# Substitutions in a nanobody against a Ligilactobacillus agilis flavodoxin-like protein

A loop tryptophan was the landmark of the binding site on the target, a flavodoxin-like domain-containing protein from Ligilactobacillus agilis. The site also included a pair of adjacent tryptophans and a loop of serines and glycine. All structures and binding effects described here were predicted by computation, and none was measured in the laboratory.

Target sequence, possibly one domain of the protein: MIPMNDRLVIYFSQTKRTEKIANLIGQACKASPYPIQVTVPYSSKDLDWTLPNSRANQEMENPAARPDLKPLKLELTGEPKIFLGYPLWWSQAPRAINTFLDTYDLSGYKLYLFCTSGSSSIDKSVRELSKTYPQLNIQAAHRFANDTTLAQIETWLKSL

Starting nanobody (VHH): QLQLQESGPGLVKPSETLSLTCTVSGGSISLRGAIWGWIRQPPGKGLEWIGHIYYGGSTNYNPSLENRVTISVDTSKNQFSLKLSSVTAADTAVYYCAREDLGPDSVLHRGQGTLVTVSS

Here is the predicted structure of the unmutated complex.
């Protein structure tokens, strides 16, 4: 019998900012976060937004872009609450999030989104994801600053 | 290297308008993908986002302040500004100007901050 978790933390991160927040959420939930990993890693040049043709910029210019992912084994038994985290790329979720949502049907689960950004709101990314995936049951969405503490995360979790 | 420097009066009378300028050096205020913002920290409290202006000119303000806030850009001086009207003692804070890059995982660039006291 596989142990059931009541919370599942999944995240995409390329510069460790979102990973840090996902780890704090995982600590608060006593759940190890699951990283979403692309099959071809992003180089520093791929992430350089000042280069118009960088890989990340090209992916965000194309709503249909779906970077390939390494397989991810999720423990979905027991109907866990699912936390899905991402950095904001051009005010939206990176296209790896779209590949993940295409690949794993989360429509039967309560979904809680979180993002990292300097100051930009999560709201545009939620609207765009909701348009693309109207079947998702998004319960809440939250932006975390880089200096977010475990105590602040615990307060947020209690409000859910 | 990018530098952001706040300037303006450190003392403002209640009911008047707080006016601050951020001078940008080491980068262009018109940079595609940059947003220019104001953040404040009242004494003994956490940081509060005031608002920002996108490189294309559109603005987004904290709903609790939006009736009193104007953020604008002067491209000829490579500056952006904050005007907060009808101030009270609750508006006493350290004010920071900042640049956030809209691209992947960019760092928030923040000025050194300037204390503005609203005298009662």
């Amino acid at each position: 019998m596989i142990p059931m978790n009541d919370r599942l933390v999944i995240y995409f991160s390329q510069t460790k900012r979102t990973e840090k927040i996902a780890n704090l959420i995982g600590q608060a939930c006593k759940a190890s976060p699951y990283p979403i990993q692309v099959t071809v890693p992003y180089s520093s040049k791929d992430l350089d937004w000042t280069l118009p043709n960088s890989r990340a910029n090209q992916e965000m210019e194309n709503p249909a872009a779906r970077p390939d992912l390494k397989p991810l084994k999720l423990e979905l038994t027991g109907e866990p609450k699912i936390f899905l985290g991402y950095p904001l790329w051009w005010s939206q979720a990176p296209r790896a999030i779209n590949t993940f949502l295409d690949t794993y049907d989360l429509s039967g689960y309560k979904l809680y989104l979180f993002c990292t950004s300097g100051s930009s709101s999560i709201d545009k990314s939620v609207r765009e994801l909701s348009k693309t995936y109207p079947q998702l049951n998004i319960q809440a969405a939250h932006r975390f600053a880089n200096d977010t503490t475990l105590a602040q995360i615990e307060t947020w979790l209690k409000s859910l | 290297q990018l530098q952001l420097q706040e300037s303006g009066p450190g003392l403002v009378k209640p009911s008047e308008t707080l006016s601050l300028t951020c001078t940008v050096s080491g980068g262009s205020i018109s940079l595609r993908g940059a947003i220019w913002g104001w953040i404040r920290q009242p004494p003994g409290k956490g940081l509060e986002w005031i608002g920002h202006i996108y490189y294309g000119g559109s603005t987004n303000y904290n709903p609790s302040l939006e009736n009193r806030v104007t953020i604008s850009v002067d491209t000829s001086k490579n500056q952006f500004s904050l005007k907060l009207s009808s101030v009270t003692a609750a508006d006493t804070a350290v004010y920071y100007c900042a640049r956030e890059d809209l691209g992947p995982d960019s760092v928030l660039h923040r000025g050194q901050g300037t204390l503005v006291t609203v005298s009662s």

Numbering is sequential along each chain rather than by an antibody scheme. Each variant was made from, and compared with, the best design so far, called the template. Substitutions were carried forward only where stated.

## H52T and P104Y

Binder His52, in CDR2, grazed target Ser119 and Ser120, while Pro104, in CDR3, rested against target Leu47, Trp49, Ala56 and Trp89. Replacing them with threonine and tyrosine was predicted to be damaging. The variant could not be placed reliably on the target. Tyrosine may have been too bulky for the proline's niche, although either substitution could have been responsible.

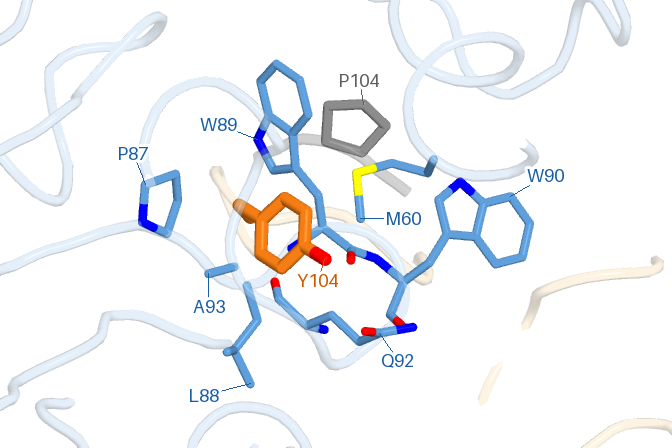
P104Y overlaid on the template's pose near target Leu88, Trp89 and Trp90, with the old side chain gray, the new one orange and target residues blue. These views use one predicted model apiece and draw its polar contacts as dashes; a bond that most other predictions lack is treated as absent in the text.

## G33F and P104M

Methionine replaced the same enclosed proline, and phenylalanine replaced binder Gly33, a CDR1 residue at the edge of target Trp49 and Trp90. The result was a predicted loss. No dependable binding geometry emerged. Glycine and proline both have unusual backbone preferences, so either loop may have changed shape.

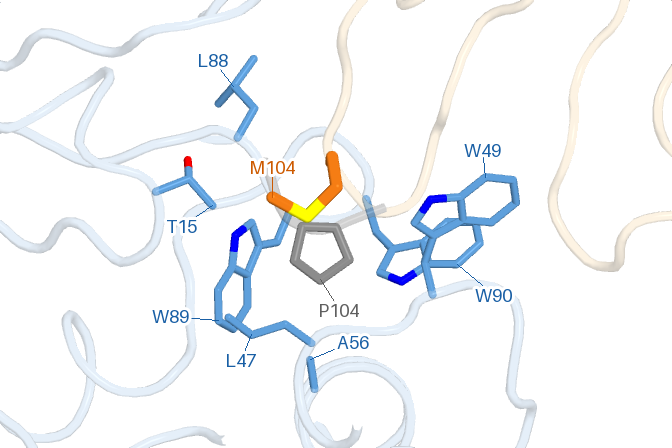
P104M among target Leu47, Trp49, Ala56 and Trp89.

## S106N

Binder Ser106 hydrogen-bonded through its backbone to target Arg17. With asparagine there, the modelled interface improved, and the variant became the template. Asn106 bonded to the backbones of target Leu88 and Gly118 and lay against Ser117. Binder Asp105 left target Thr15 but gained hydrogen bonds to Arg17 and Trp49. The longer amide probably reached main-chain groups that serine could not.

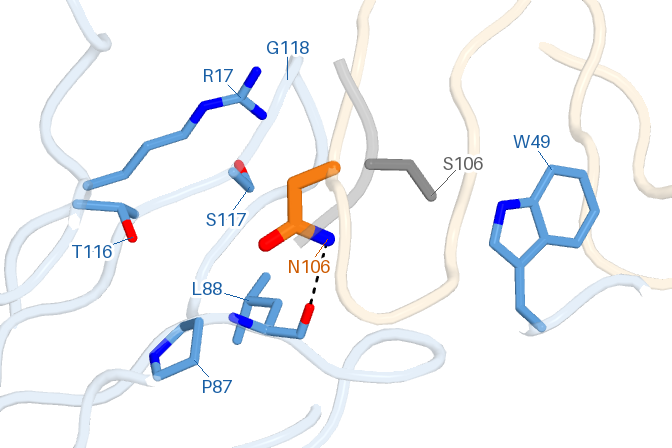
S106N with target Arg17, Leu88, Ser117 and Gly118.

## E100T

Binder Glu100 lay along target Gly118, Ser119 and Ser120, hydrogen-bonding to their backbone and to the serine side chains. Threonine was predicted to be severely harmful, and no credible complex was obtained. This target loop seemed to cradle the carboxylate, a role for which threonine lacks both reach and charge.

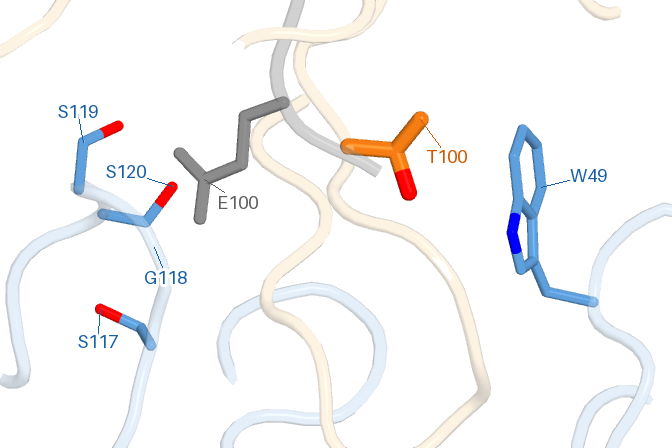
E100T beside target Gly118, Ser119 and Ser120.

## A34M

Binder Ala34 made only glancing contact with target Trp49. The methionine variant was expected to be a weaker binder. Met34 did settle against the tryptophan, but binder Leu31 lost its packing there and Asp105 its hydrogen bond. The long side chain apparently gained its contact at the expense of its neighbours.

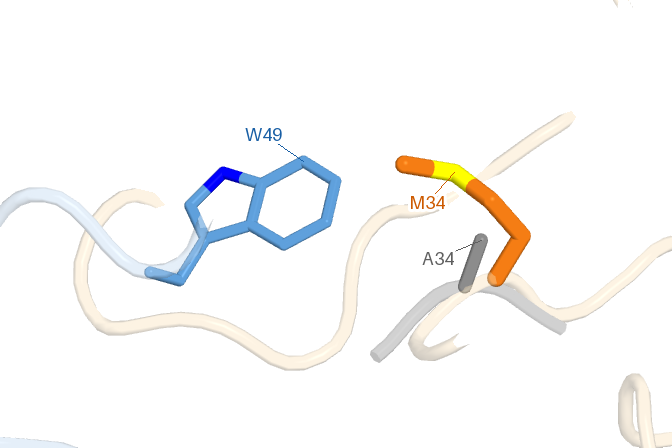
A34M next to target Trp49.

## R32H

Binder Arg32 formed a salt bridge with target Glu61. Histidine was predicted to be tolerated, without a gain, so the template was unchanged. His32 merely brushed target Trp49, and both the salt bridge and the bond from binder Asp105 to that tryptophan disappeared. Neither interaction seemed to have contributed much.

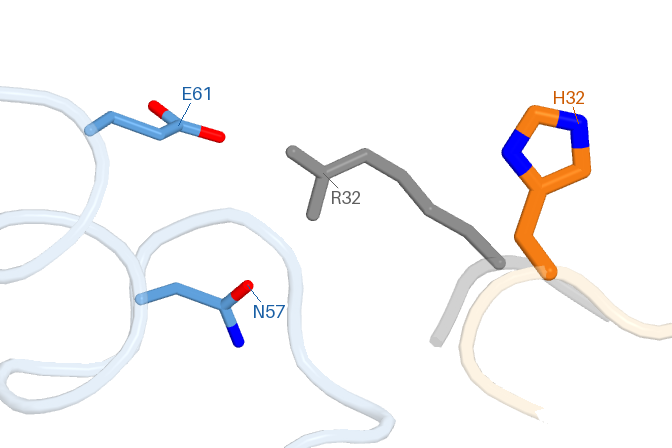
R32H with target Asn57 and Glu61.

## L31F and L108Q

Binder Leu31, which leaned on target Trp49, became phenylalanine, and Leu108, which covered target Gly118, became glutamine. The modelled interface deteriorated sharply, leaving the nanobody's placement uncertain. A rigid ring may have crowded the tryptophan, but its effect could not be separated from that of the glutamine.

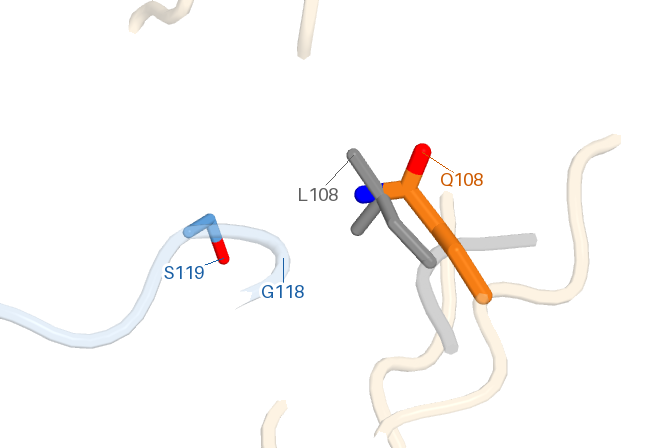
L108Q near target Gly118 and Ser119.

## Y54D and D105P

Binder Tyr54, marginally in contact with target Ser91, became aspartate. Binder Asp105, hydrogen-bonded to target Trp49 and through its backbone to Arg17, became proline. The pair was predicted to be advantageous and was carried forward.

Pro105 kept the backbone bond and packed against target Thr15, whereas Asp54 found no lasting partner. Packing lapsed between binder Pro104 and target Trp49, and between binder Asn106 and target Ser117. Consecutive prolines may have stiffened CDR3 in a suitable shape, though the contribution of D105P was not isolated.

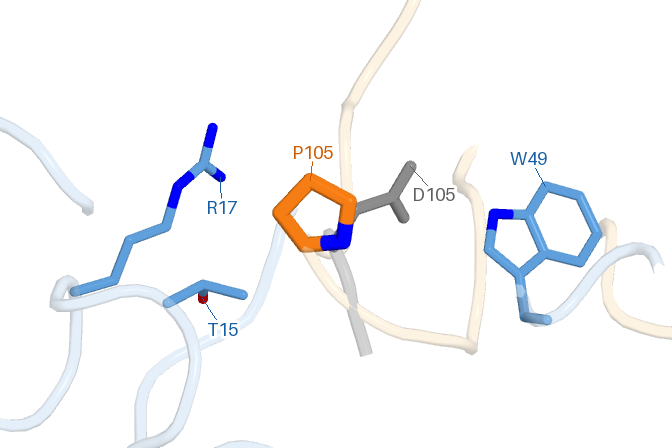
D105P with target Thr15, Arg17 and Trp49.

## R32K and I35N

Lysine replaced binder Arg32, still paired with target Glu61, and asparagine replaced Ile35, which scarcely reached target Ser120. This gave a predicted gain and a new template. Lys32 gave up the salt bridge and only skimmed target Trp49, while Asn35 hydrogen-bonded to Ser120. A polar partner for the serine was a plausible explanation, but neither substitution was tested alone.

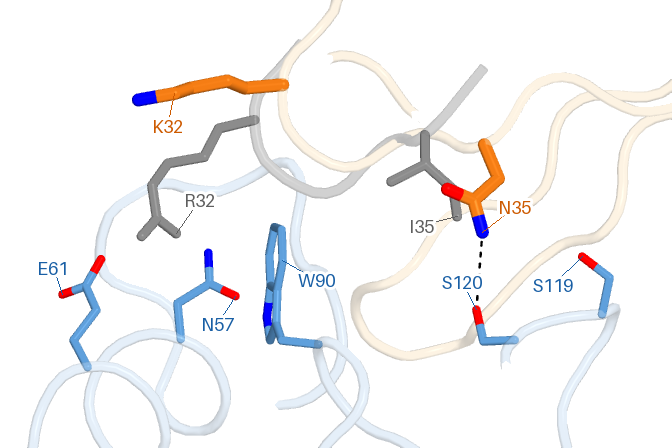
R32K and I35N with target Glu61, Trp90 and Ser120.

## G33I

Binder Gly33 lightly contacted target Trp49 and Trp90. Isoleucine produced a large predicted loss. Ile33 packed against target Trp49 and Thr50 and made a backbone hydrogen bond to the former, while binder Leu31 lost its contact with that tryptophan. Further contacts appeared at target Ser91, Ser120 and Ser121, so the contacts alone did not explain the outcome. A β-branched residue may have strained CDR1.

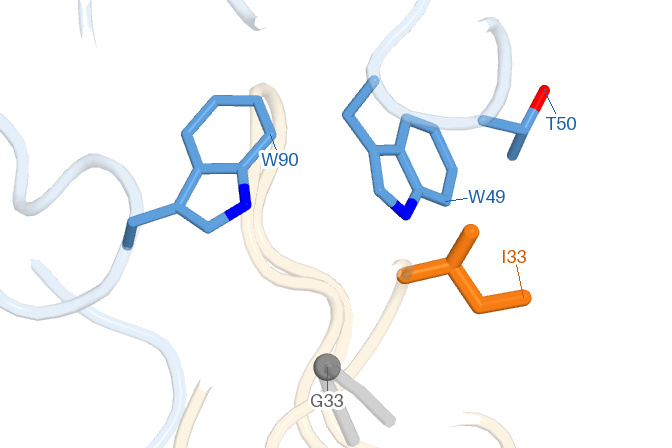
G33I beside target Trp49, Thr50 and Trp90.

## P104F

In this template, binder Pro104 sat against target Leu47 and Trp89. Phenylalanine was predicted to be highly damaging. As in the earlier variants lacking this proline, no reliable complex emerged, and here no other substitution was involved. The position probably needed proline's compact ring, its backbone constraint or both, since hydrophobicity alone did not suffice.

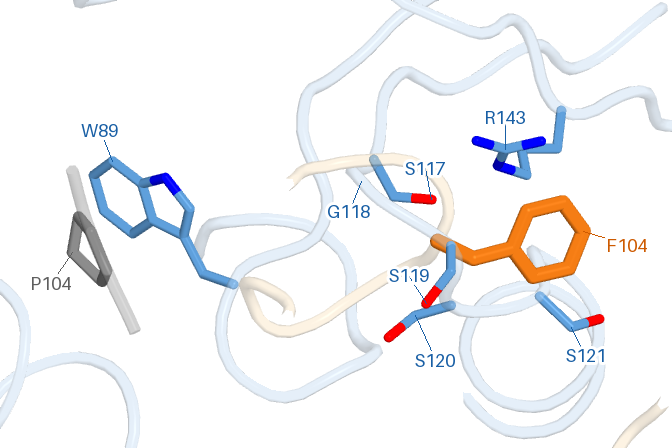
P104F overlaid on the template's pose, with target Trp89, Ser117 to Ser121 and Arg143.

## N106E

Binder Asn106 hydrogen-bonded to the backbone of target Leu88. The glutamate variant was expected to be a much weaker binder. Glu106 made only faint contact with target Arg17, Pro87, Leu88 and Trp89. Although binder Pro105 reached target Leu47, Glu100 lost its hold on target Gly118, and Asn35 its bond to target Ser120. A carboxylate cannot donate a hydrogen bond to a backbone carbonyl, and that mismatch may have unsettled the loop.

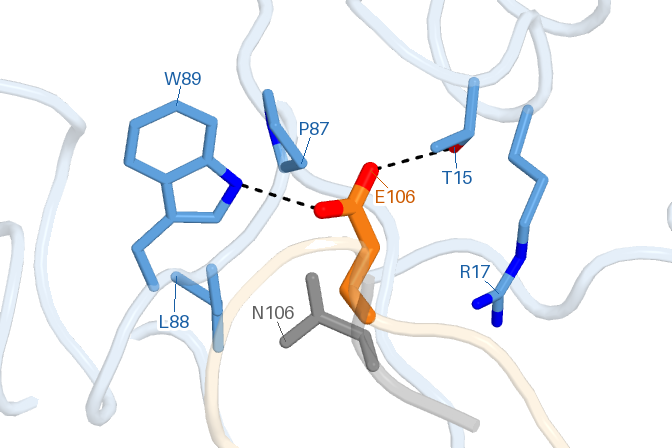
N106E near target Arg17, Pro87, Leu88 and Trp89.

## P105D and N106S

These substitutions restored the starting residues at binder Pro105, which contacted target Thr15 and Arg17, and Asn106, which bonded to target Leu88. The double reversion was predicted to be harmful. Asp105 formed a salt bridge with Arg17, and Ser106 engaged target Ser117 and Gly118. These interactions were apparently worth less than the proline and the bond to Leu88 together.

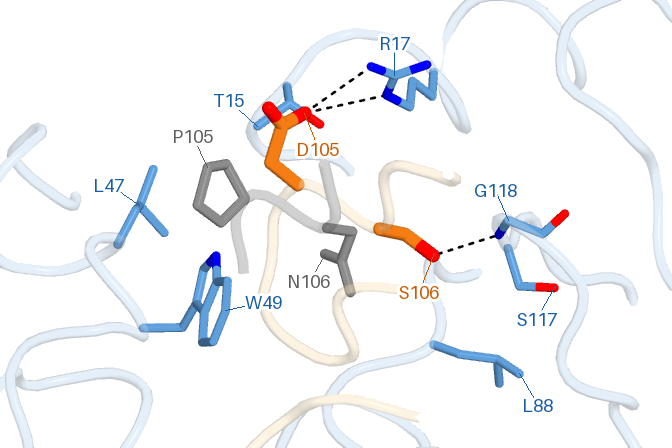
P105D and N106S with target Thr15, Arg17, Leu88 and Gly118.

## G33Y

Tyrosine was placed at binder Gly33, on the fringe of target Trp49 and Trp90. It was predicted to be harmless but offered no advantage and was not kept. Tyr33 lay against Trp90. Its acceptance suggested that the difficulty with isoleucine had been branching near the backbone rather than size.

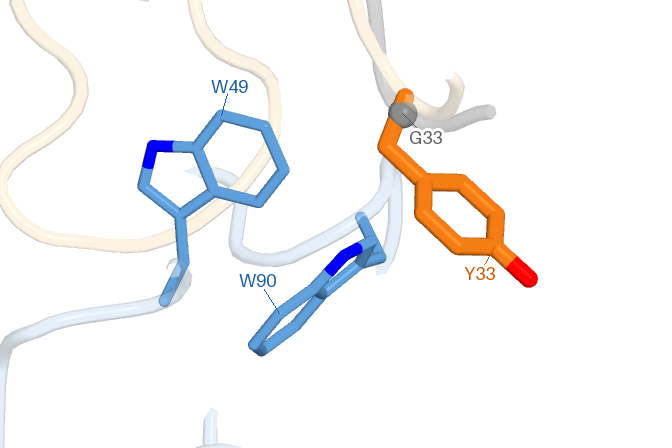
G33Y with target Trp49 and Trp90.

## G56S and L108E

Binder Gly56 became serine and Leu108 became glutamate; neither had a persistent target contact in this template. The modelled interface was about as good as before, and the template stayed. Ser56 remained unengaged and Glu108 just grazed target Gly118, suggesting that both positions were peripheral enough to accept polar residues.

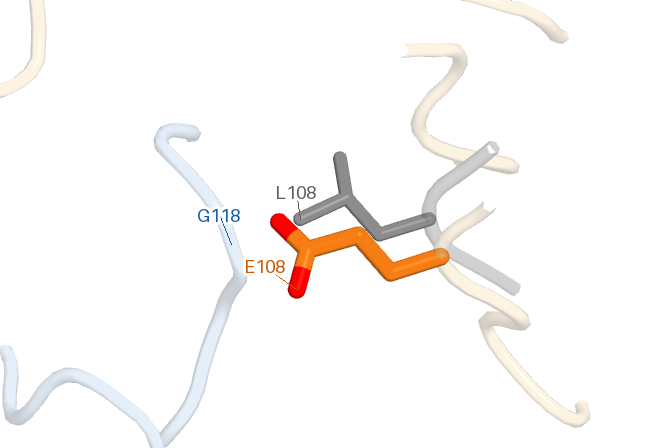
L108E beside target Gly118.

## L31I and L102F

Isoleucine replaced binder Leu31, which rested on target Trp49. Phenylalanine replaced Leu102, which both packed against target Trp90 and shared a main-chain hydrogen bond with it. A large predicted loss followed, with no trustworthy binding orientation. The larger ring may have disrupted the backbone pairing, but position 31 was also suspect, since both variants that altered it fared very poorly.

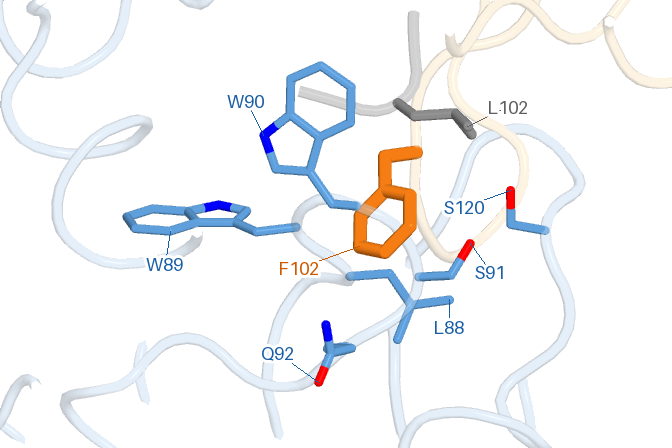
L102F overlaid on the template's pose near target Trp89, Trp90 and Ser91.

## E100N and G103L

Binder Glu100, held by target Gly118 to Ser120, became asparagine, and Gly103, in slight contact with target Trp49 and Trp90, became leucine. Together they were predicted to be very damaging. The complex could not be modelled with confidence. Loss of the carboxylate may have been enough, as with E100T, although leucine could also have crowded the tryptophans.

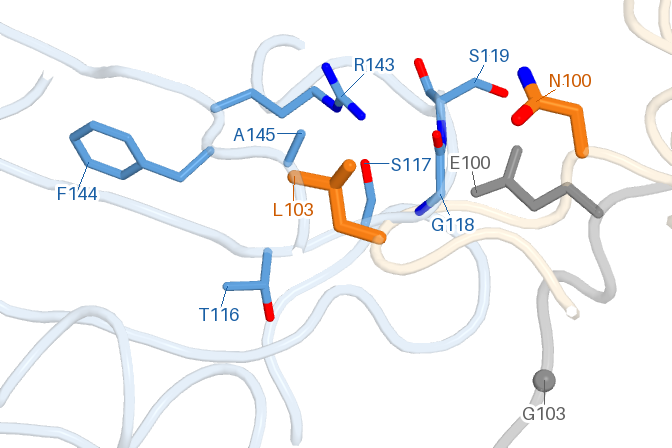
E100N and G103L overlaid on the template's pose, with target Ser117, Gly118, Ser119 and Arg143.

## A34V and Y55H

Valine and histidine replaced binder Ala34 and Tyr55, neither of which touched the target consistently in this template. The combination was predicted to be helpful and was retained.

Val34 packed against target Trp49 without displacing binder Leu31, while His55 made no stable contact. Binder Asn106 regained target Ser117 and Gly118, whereas Asn35, Pro104 and Pro105 lost contacts with target Ser120, Leu47 and Arg17, respectively. Compact valine may have fitted where methionine was too long, though a contribution from His55 could not be excluded.

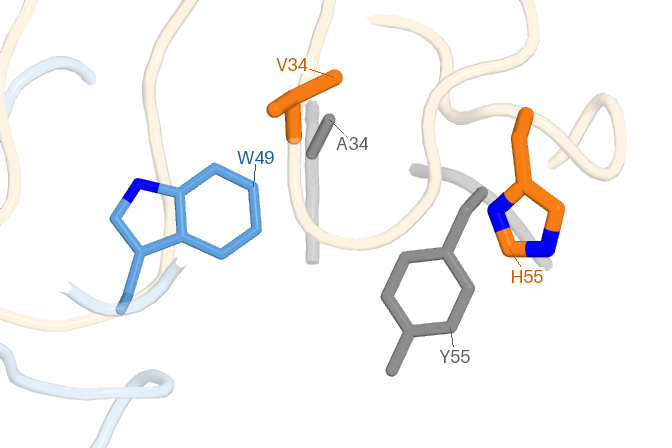
A34V and Y55H, shown with target Trp49.

## The resulting design

The best design carried R32K, A34V, I35N, Y54D, Y55H, D105P and S106N. Its interface was modelled with confidence, and it represented a large predicted gain over the starting nanobody.

Final sequence: QLQLQESGPGLVKPSETLSLTCTVSGGSISLKGVNWGWIRQPPGKGLEWIGHIDHGGSTNYNPSLENRVTISVDTSKNQFSLKLSSVTAADTAVYYCAREDLGPPNVLHRGQGTLVTVSS

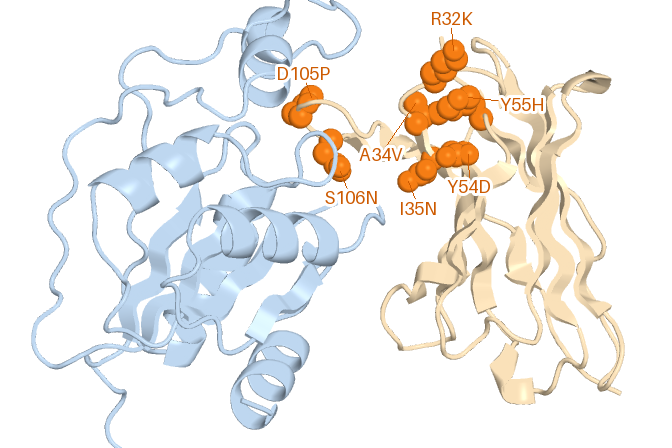
The whole final complex, with the target pale blue, the binder pale orange and side chains that differ from the start as orange spheres.

## What the predictions favored

CDR3 carried most of the modelled interface. The predictions favored a long acidic side chain, Glu100, in the target's Gly118 to Ser120 loop, and a compact Pro104 among its tryptophans. They also favored a neutral hydrogen-bond donor, Asn106, facing the backbone of target Leu88. Binder Leu102 against target Trp90 and Pro105 against target Thr15 were supported too, though only by paired substitutions.

Around target Trp49, the preferred arrangement used modest aliphatic side chains, binder Leu31 and Val34. Binder His52 hydrogen-bonded to target Ser119, and the nanobody's own framework Leu47 and Trp49 rested against target Asp147 and Ser119. Binder positions 32, 54, 55, 56 and 108 appeared more permissive, and salt bridges to target Glu61 or Arg17 were not required.

The predictions argued against a short neutral residue at binder position 100, a bulky one at 104, glutamate at 106, β-branched isoleucine at 33 and a long side chain at 34. Added contacts were no guarantee of a predicted gain, particularly when they displaced existing packing on target Trp49.